# Engineering a nanobody against a single-stranded DNA-binding protein

The target was a single-stranded DNA-binding protein from an unclassified member of the Spirochaetota.

Target sequence: MYNALNLSIIEGNLVRDPELFYTKNGSALCKIDVAVSASRKVDDKYVKEVSYISVNTWNKVAEASAKYLKKGSAIRARGRLKQSTWLDKNGKKNYKIFVDASNIDFLSSGGKNREKSAETETEKVPF

Starting nanobody, numbered sequentially along the chain: QVQLQESGGGLVQAGGSLRLSCAASGNPDSLYYMGWYRQAPGKEREFVAAINREGRAYYADSVKGRFTISRDNAKNTVYLQMNSLKPEDTAVYYCASLSGSYWGQGTQVTVSS

This is the structural model for those sequences.
């Protein structure tokens, strides 16, 4: 099978500032760690669950991410799930799943009160 | 549009030093990340160093500890201080605006043994 369907869309908040790297050939890579929160009902009460998802993005999206995002920023990432695999110093195979994002939506960071256009609810998206 | 002009290249003995300059003009957002690439004859262009407007620098492993990138935001100028030069550093060095994908014309650096 060629080009199998592989789509992941997640929303959450950065747990730390994004990290920007440049590869040998000069591609920009931005690594983003996202806290994805959910609530689950257990015995008539809600329990908060958090998953920490790694997101990578490339080139202009990477540079924009590193420029505008910081710890706490809200994003939506859309891309493919990918696996990194390596051998540790004991020869054991390790792997990690991450989102290889082709698109990052910069959501409002929250915390900015709505500014009125003459007292109306108006929100700014911070950078 | 962005305009980039390199200067400071030349011939230098191995172990010597050179300082490259890149005068830039254009949209400030296109100049947020600026950097240096190089291309030797018969080789692909490779990353050397980059710097953001706040001064955070990024380096290729091959030049870490020997090269220093810096910028003067008031002059819109980016510098590459190259120390402990080796013959394998011989290349045309290009200034680039990575956010806008703009390139200068390049300046030749030749390191003789």
């Amino acid at each position: 099978m060629y080009n199998a369907l592989n789509l992941s869309i997640i929303e959450g908040n950065l747990v730390r500032d994004p990290e920007l790297f440049y590869t040998k050939n000069g591609s920009a890579l931005c690594k983003i760690d996202v806290a994805v929160s959910a609530s689950r009902k257990v015995d008539d009460k809600y329990v908060k669950e958090v998953s920490y998802i790694s997101v990578n993005t490339w080139n202009k999206v990477a540079e924009a991410s590193a420029k505008y995002l910081k710890k706490g920023s809200a994003i939506r990432a859309r891309g493919r799930l990918k696996q990194s695999t390596w051998l540790d110093k004991n020869g054991k195979k390790n792997y990690k799943i991450f989102v290889d994002a082709s698109n990052i939506d910069f959501l409002s960071s929250g915390g900015k009160n709505r500014e009125k256009s003459a007292e109306t609810e108006t929100e700014k998206v911070p950078f | 549009q962005v305009q980039l002009q390199e200067s400071g290249g030349g011939l230098v003995q191995a172990g010597g030093s050179l300082r490259l300059s890149c005068a830039a003009s254009g949209n400030p957002d296109s100049l947020y990340y600026m950097g240096w690439y190089r291309q030797a004859p018969g080789k692909e262009r490779e990353f050397v160093a980059a710097i953001n407007r706040e001064g955070r620098a990024y380096y290729a492993d091959s030049v870490k500890g020997r090269f220093t990138i810096s910028r003067d935001n008031a002059k819109n100028t980016v510098y590459l201080q190259m120390n402990s030069l080796k013959p394998e550093d011989t290349a045309v060095y290009y200034c680039a605006s990575l956010s806008g994908s703009y390139w200068g014309q390049g300046t030749q650096v030749t390191v003789s043994s």

All structures here were predicted, and every verdict on binding was computed from them rather than measured.

## The CDR2 patch and its neighbours

The first mutant carried Tyr58Phe in CDR2, where the tyrosine lay against Leu20 and Tyr22 on a strand of the target. Modelled in the complex, it seemed a weaker binder than the template (the best design so far, here the starting nanobody). It could not be placed reliably on the target. Since phenylalanine retains the ring and lacks only the hydroxyl, a ring alone was apparently not enough here.

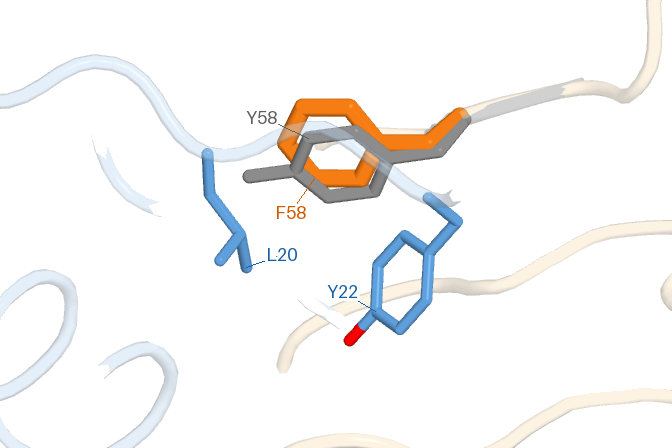
Tyr58Phe laid onto the template's pose, with the old side chain in gray, the new one in orange, and target Leu20 and Tyr22 in blue. Only one of the repeated predictions is pictured each time, with dashes for its possible hydrogen bonds; the discussion ignores those that don't recur across predictions.

Tyr58Asn exchanged the same ring, which covered target Leu20 and Tyr22, for a short amide. When introduced into the binder, this replacement was predicted to impair binding severely, and no dependable pose emerged. Asparagine offers polarity but little surface, so the larger loss probably reflected the need to cover those two target side chains.

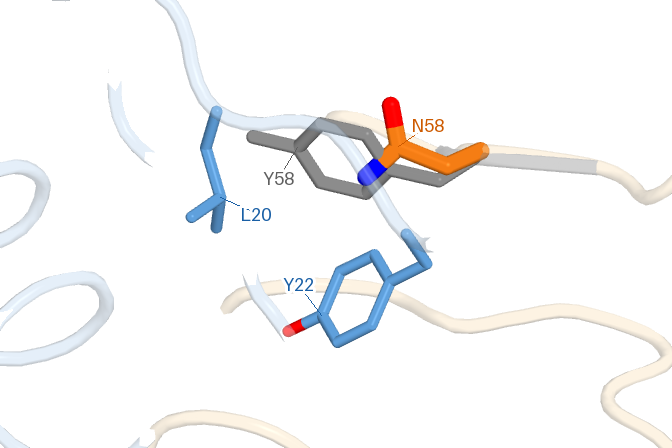
Tyr58Asn laid onto the template's pose, beside target Leu20 and Tyr22.

Tyr33His/Leu98Tyr altered two loops. In CDR1, Tyr33 rested on target Leu20 and Glu63, while in CDR3, Leu98 only grazed that glutamate. Engineered into the template, the pair loosened predicted binding. The new contacts were uncertain. Histidine may have been too small to span the target's strand and helix, or the added tyrosine too bulky, but the two effects could not be separated.

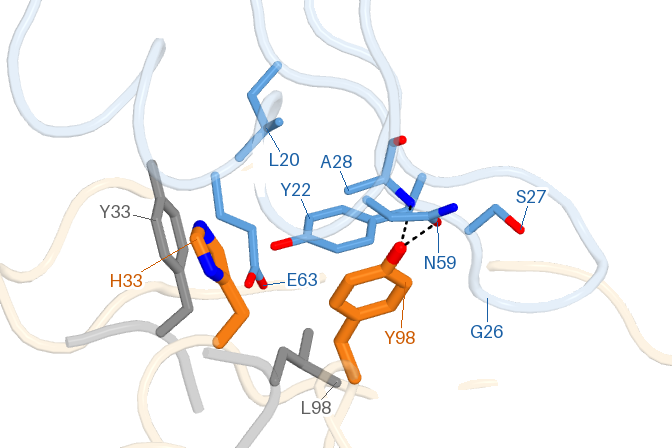
Tyr33His/Leu98Tyr, with target residues including Leu20, Tyr22, Asn59 and Glu63.

Ala50Leu enlarged a CDR2 residue whose methyl group sat against target Tyr22. This mutant was expected to bind far less avidly than the template, and its position on the target was unresolved. Binder Phe47 and Tyr58 also gathered around Tyr22, so there was probably no room for a branched side chain, however well its hydrophobicity might suit an aromatic partner.

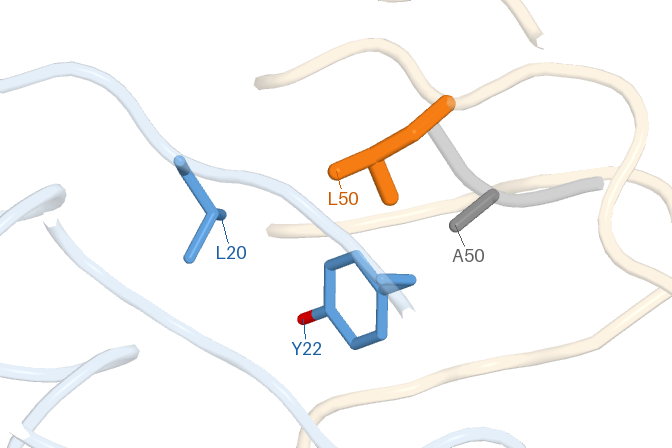
Ala50Leu, with target Leu20 and Tyr22.

## The loops facing the target helix

Tyr32Asp/Tyr33Ser replaced adjacent CDR1 rings, the first lying against target Lys67 and the second against target Leu20 and Glu63. The predicted outlook for binding was strongly negative, with no trustworthy arrangement of the two chains. An aspartate can in principle pair with a lysine, but any such attraction apparently failed to make up for the loss of two broad packing surfaces.

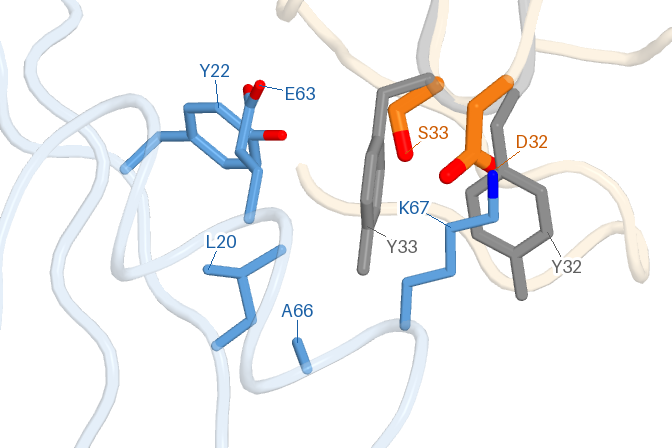
Tyr32Asp/Tyr33Ser laid onto the template's pose, with target Leu20, Tyr22, Glu63, Ala66 and Lys67.

Tyr33Leu/Ser99Arg changed two binder residues that met target Glu63. Tyr33 leaned on it and on target Leu20, while Ser99 in CDR3 reached it with a backbone hydrogen bond. The modelled complex suggested much looser binding than the template's, though it left the contacts undefined. Leucine may have lacked the ring's reach, and arginine, despite a charge complementary to glutamate, may have been too large.

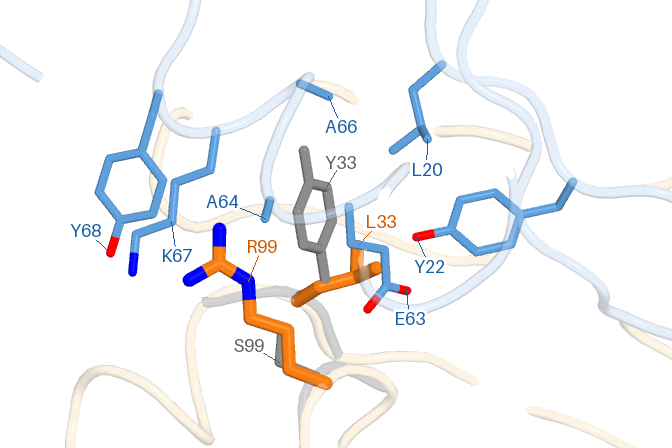
Tyr33Leu/Ser99Arg laid onto the template's pose, with target residues including Leu20, Glu63 and Lys67.

In Tyr32Leu/Ser99Thr, the ring against target Lys67 became aliphatic, and the serine whose backbone bonded to target Glu63 gained a methyl group. Modelled with the target, this mutant appeared a far weaker binder and had no well-defined pose. Leucine lacks a flat face for the lysine to lie on, and threonine's branch could crowd the backbone bond. Either might have been responsible.

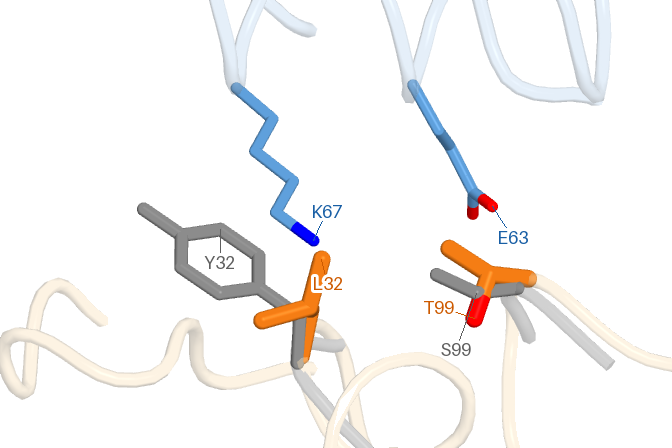
Tyr32Leu/Ser99Thr laid onto the template's pose, with target Glu63 and Lys67.

Asp29Glu/Tyr58Val lengthened the CDR1 acid that formed a salt bridge with target Lys67 and shrank the residue covering target Leu20 and Tyr22. Introduced together, the replacements were predicted to impair binding greatly. No reliable contacts could be assigned. The earlier mutants at position 58 made valine a plausible cause, leaving open whether glutamate alone would be tolerated.

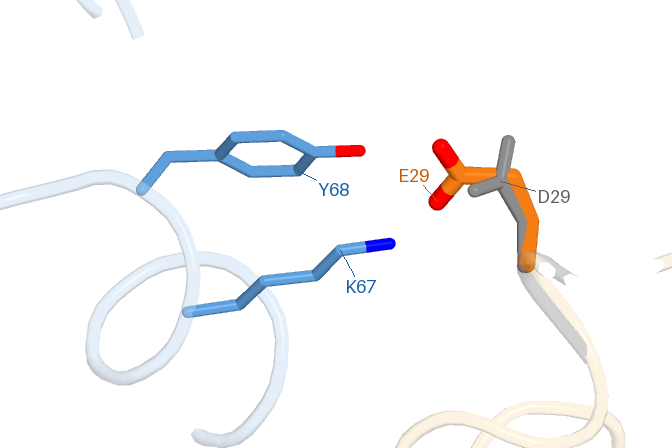
The Asp29Glu replacement laid onto the template's pose, with target Lys67 and Tyr68.

Ser99Ala removed the hydroxyl from the CDR3 residue whose backbone was hydrogen-bonded to target Glu63. Engineered into the template, it tightened predicted binding by a large margin. Ala99 kept the bond, which required no side-chain atom, and now also nestled against target Asn59 and Glu63. A hydroxyl is costly to bury without a partner, so a plain methyl group probably allowed a snugger fit. This mutant became the template, and all later mutants carried Ala99.

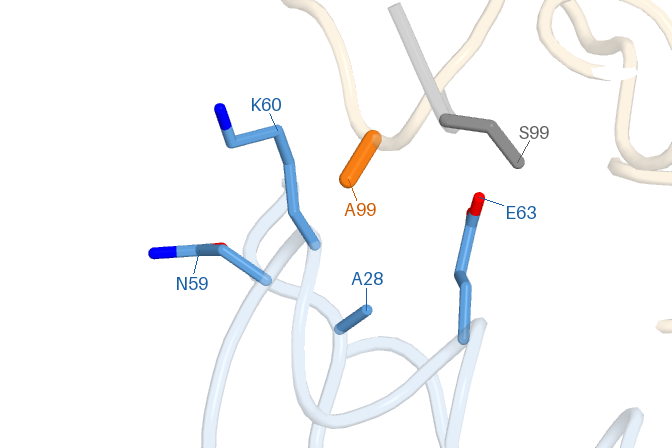
Ser99Ala, with the previous binder laid onto the new pose, beside target Ala28, Asn59, Lys60 and Glu63.

## The CDR2 turn and the contacts with target Lys67

Glu54Asp shortened a CDR2 acid that had no persistent contact with the target. The mutant was expected to bind about as well as the template. Asp54 likewise found no steady partner, and the charge was unchanged, which probably explained the indifference. The replacement was not kept.

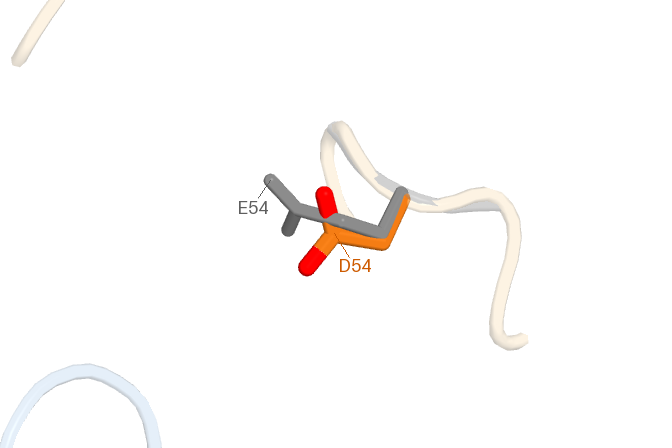
Glu54Asp, with the previous binder laid onto the new pose and no target residue near enough to draw.

Tyr32Glu/Tyr58Phe put an acid in place of the ring against target Lys67 and took the hydroxyl from the ring against target Leu20 and Tyr22. The computed outlook was strongly unfavorable, and the binding geometry was uncertain. Tyr58Phe had already weakened the prediction for the starting design. Glutamate may have added to the loss, since charge need not substitute for packing.

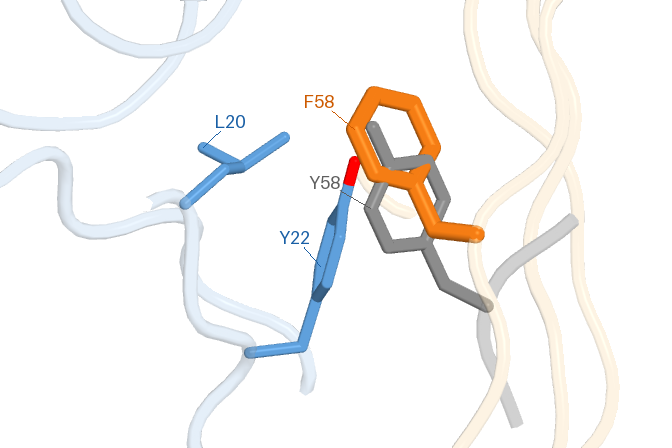
The Tyr58Phe replacement of the double mutant, with target Leu20 and Tyr22.

Tyr32Thr changed only the binder residue lying against target Lys67. Modelling suggested that it loosened binding greatly relative to the template, and yielded no convincing pose. This single replacement showed that position 32 mattered to the prediction in its own right. Threonine has a hydroxyl too, but presumably could not support the lysine's long hydrocarbon stem as the ring had.

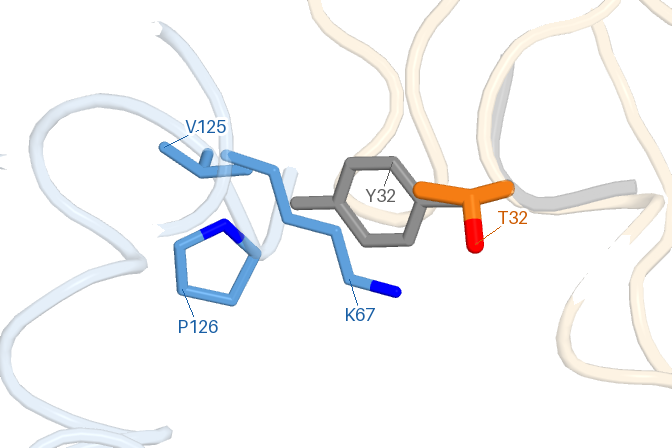
Tyr32Thr laid onto the template's pose, with target Lys67, Val125 and Pro126.

Asp29Phe/Glu54Gln removed two negative charges from the binder, one paired with target Lys67 and one without a regular partner. In the modelled complex, the mutant seemed a much weaker binder. The pose shifted, the salt bridge disappeared, and Phe29 settled against target Tyr68, while Gln54 remained unengaged. The lost ion pair was the likelier cause, although neither replacement was tested alone.

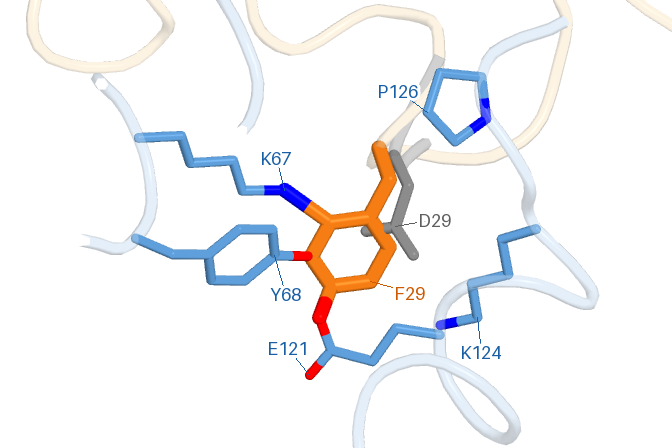
Asp29Phe, with the previous binder laid onto the new pose, near target residues including Lys67 and Tyr68.

Gly55Glu added an acidic side chain at a CDR2 position that made no lasting contact with the target. When introduced, it had essentially no effect on predicted binding. Glu55 did not engage the target either and probably faced solvent, where a charge is easily accommodated. The template retained glycine.

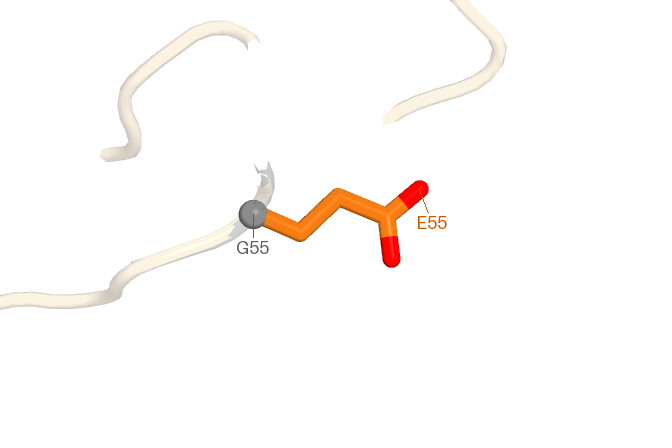
Gly55Glu, with the previous binder laid onto the new pose and no target residue within drawing range.

## The aromatic contacts and CDR3

Tyr32Trp/Tyr58Thr enlarged the ring beside target Lys67 and removed the one over target Leu20 and Tyr22. The mutant was expected to bind far less avidly than the template, and its contacts could not be established. A small residue at position 58 could have accounted for this, as with asparagine, so tryptophan at position 32 could not be judged separately.

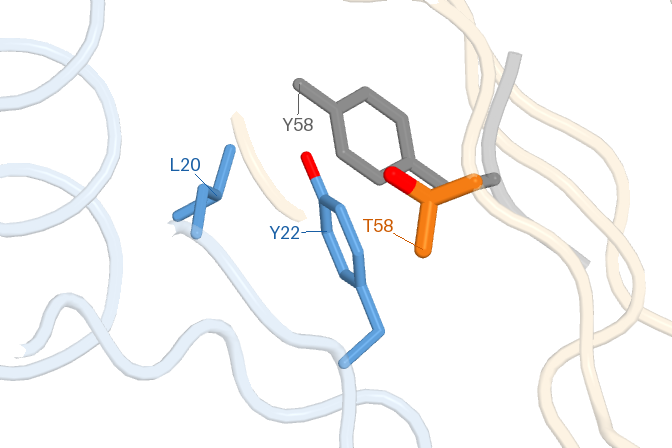
The Tyr58Thr replacement, with target Leu20 and Tyr22.

Leu98Gly deleted a CDR3 side chain that, in the current template, rested against target Lys60. The predicted outlook was neutral. Gly98 only brushed target Lys60 and Glu63, which suggested that the leucine's contact had contributed little. Not every residue that touches a target helps to hold it. The template was left unchanged.

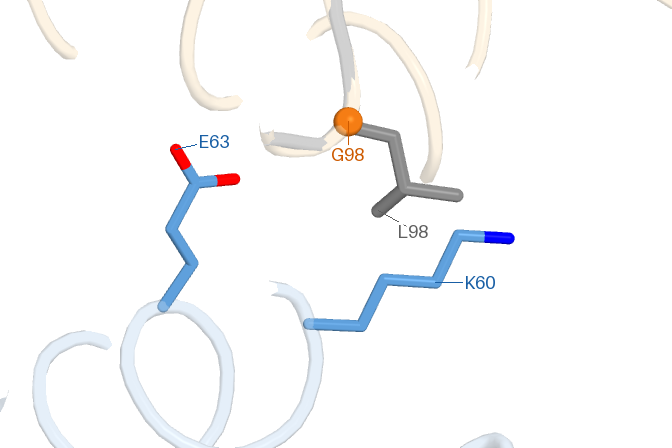
Leu98Gly, with target Lys60 and Glu63.

Tyr32Met put a long, flexible side chain in place of the ring against target Lys67. The model pointed to much looser binding than the template's, without settling on a credible pose. Hydrophobicity and length thus seemed insufficient, and the position probably depended on tyrosine's rigid, flat shape, perhaps together with its hydroxyl.

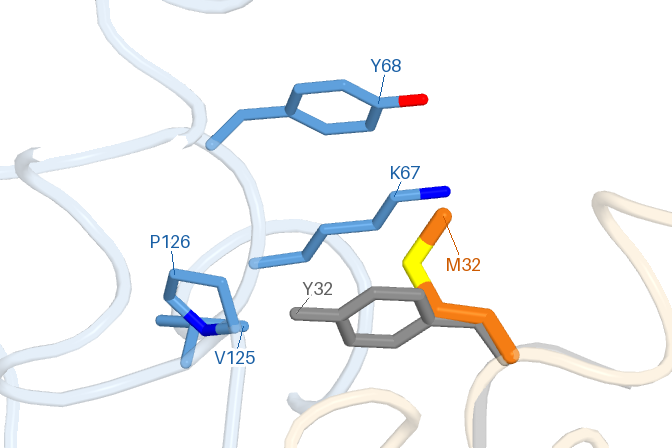
Tyr32Met laid onto the template's pose, with target Lys67, Tyr68, Val125 and Pro126.

Tyr58Trp/Leu98Thr widened the ring over target Leu20 and Tyr22 and put a smaller, polar residue where leucine met target Lys60. Modelled in complex, the mutant appeared a stronger binder than the template. Trp58 kept both packing partners and added a hydrogen bond to the backbone of target Leu20, while Thr98 still touched target Lys60. Elsewhere, binder Tyr33 gained hydrogen bonds to the backbone of target Glu63 and Lys67.

Tryptophan combines a broad ring with a hydrogen-bond donor, a pairing that phenylalanine, asparagine, valine and threonine all lack. It was therefore the likelier contributor, particularly as position 98 had tolerated glycine, but no mutant isolated it. Both replacements were kept.

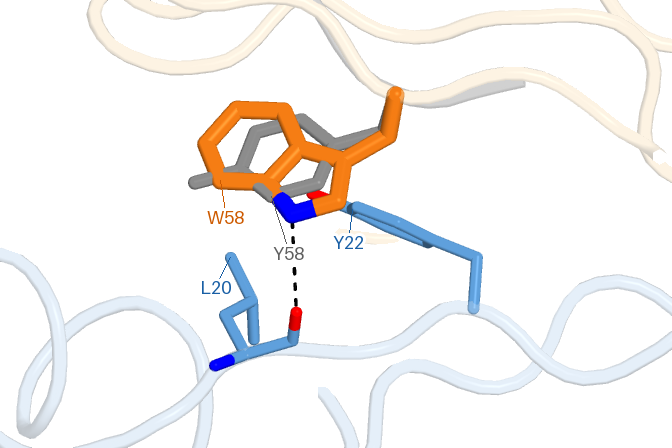
The Tyr58Trp replacement, with target Leu20 and Tyr22.

## The whole interface

The best design was Tyr58Trp/Leu98Thr/Ser99Ala. Its interface was modelled with confidence, and it was predicted to bind far better than the starting nanobody.

Final sequence: QVQLQESGGGLVQAGGSLRLSCAASGNPDSLYYMGWYRQAPGKEREFVAAINREGRAWYADSVKGRFTISRDNAKNTVYLQMNSLKPEDTAVYYCASTAGSYWGQGTQVTVSS

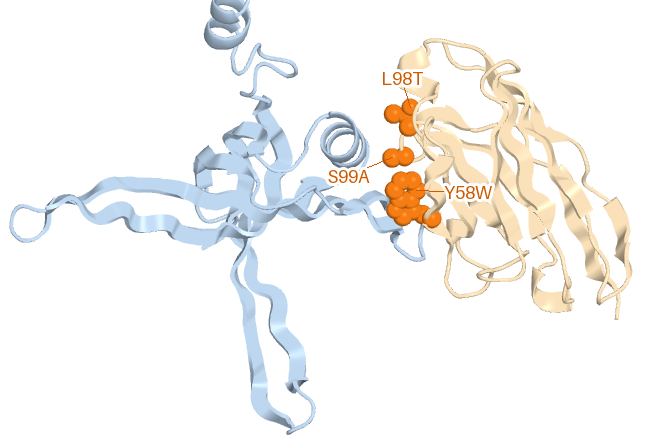
The final complex, with the target in pale blue, the binder in pale orange, and side chains that differ from the start as orange spheres.

Over the target's Leu20 and Tyr22, the predictions favored a large aromatic residue able to donate a hydrogen bond at binder position 58, with a small alanine at 50. Framework Tyr37 and Phe47 made hydrogen bonds to the target backbone at Gly26 and Lys24, respectively, but were never varied.

Along the target helix, they favored keeping binder Tyr32 against target Lys67 and placing alanine at position 99, close to target Asn59 and Glu63. They also supported an acid at 29 for the salt bridge and tyrosine at 33 to span strand and helix, although that evidence came only from double mutants. Binder positions 54, 55 and 98 tolerated the single replacements tried.

The predictions argued against bulk at position 50, a small residue or phenylalanine at 58, and loss of the ring at 32. Less directly, they discouraged replacing Tyr33, removing the charge at 29, or enlarging residue 99.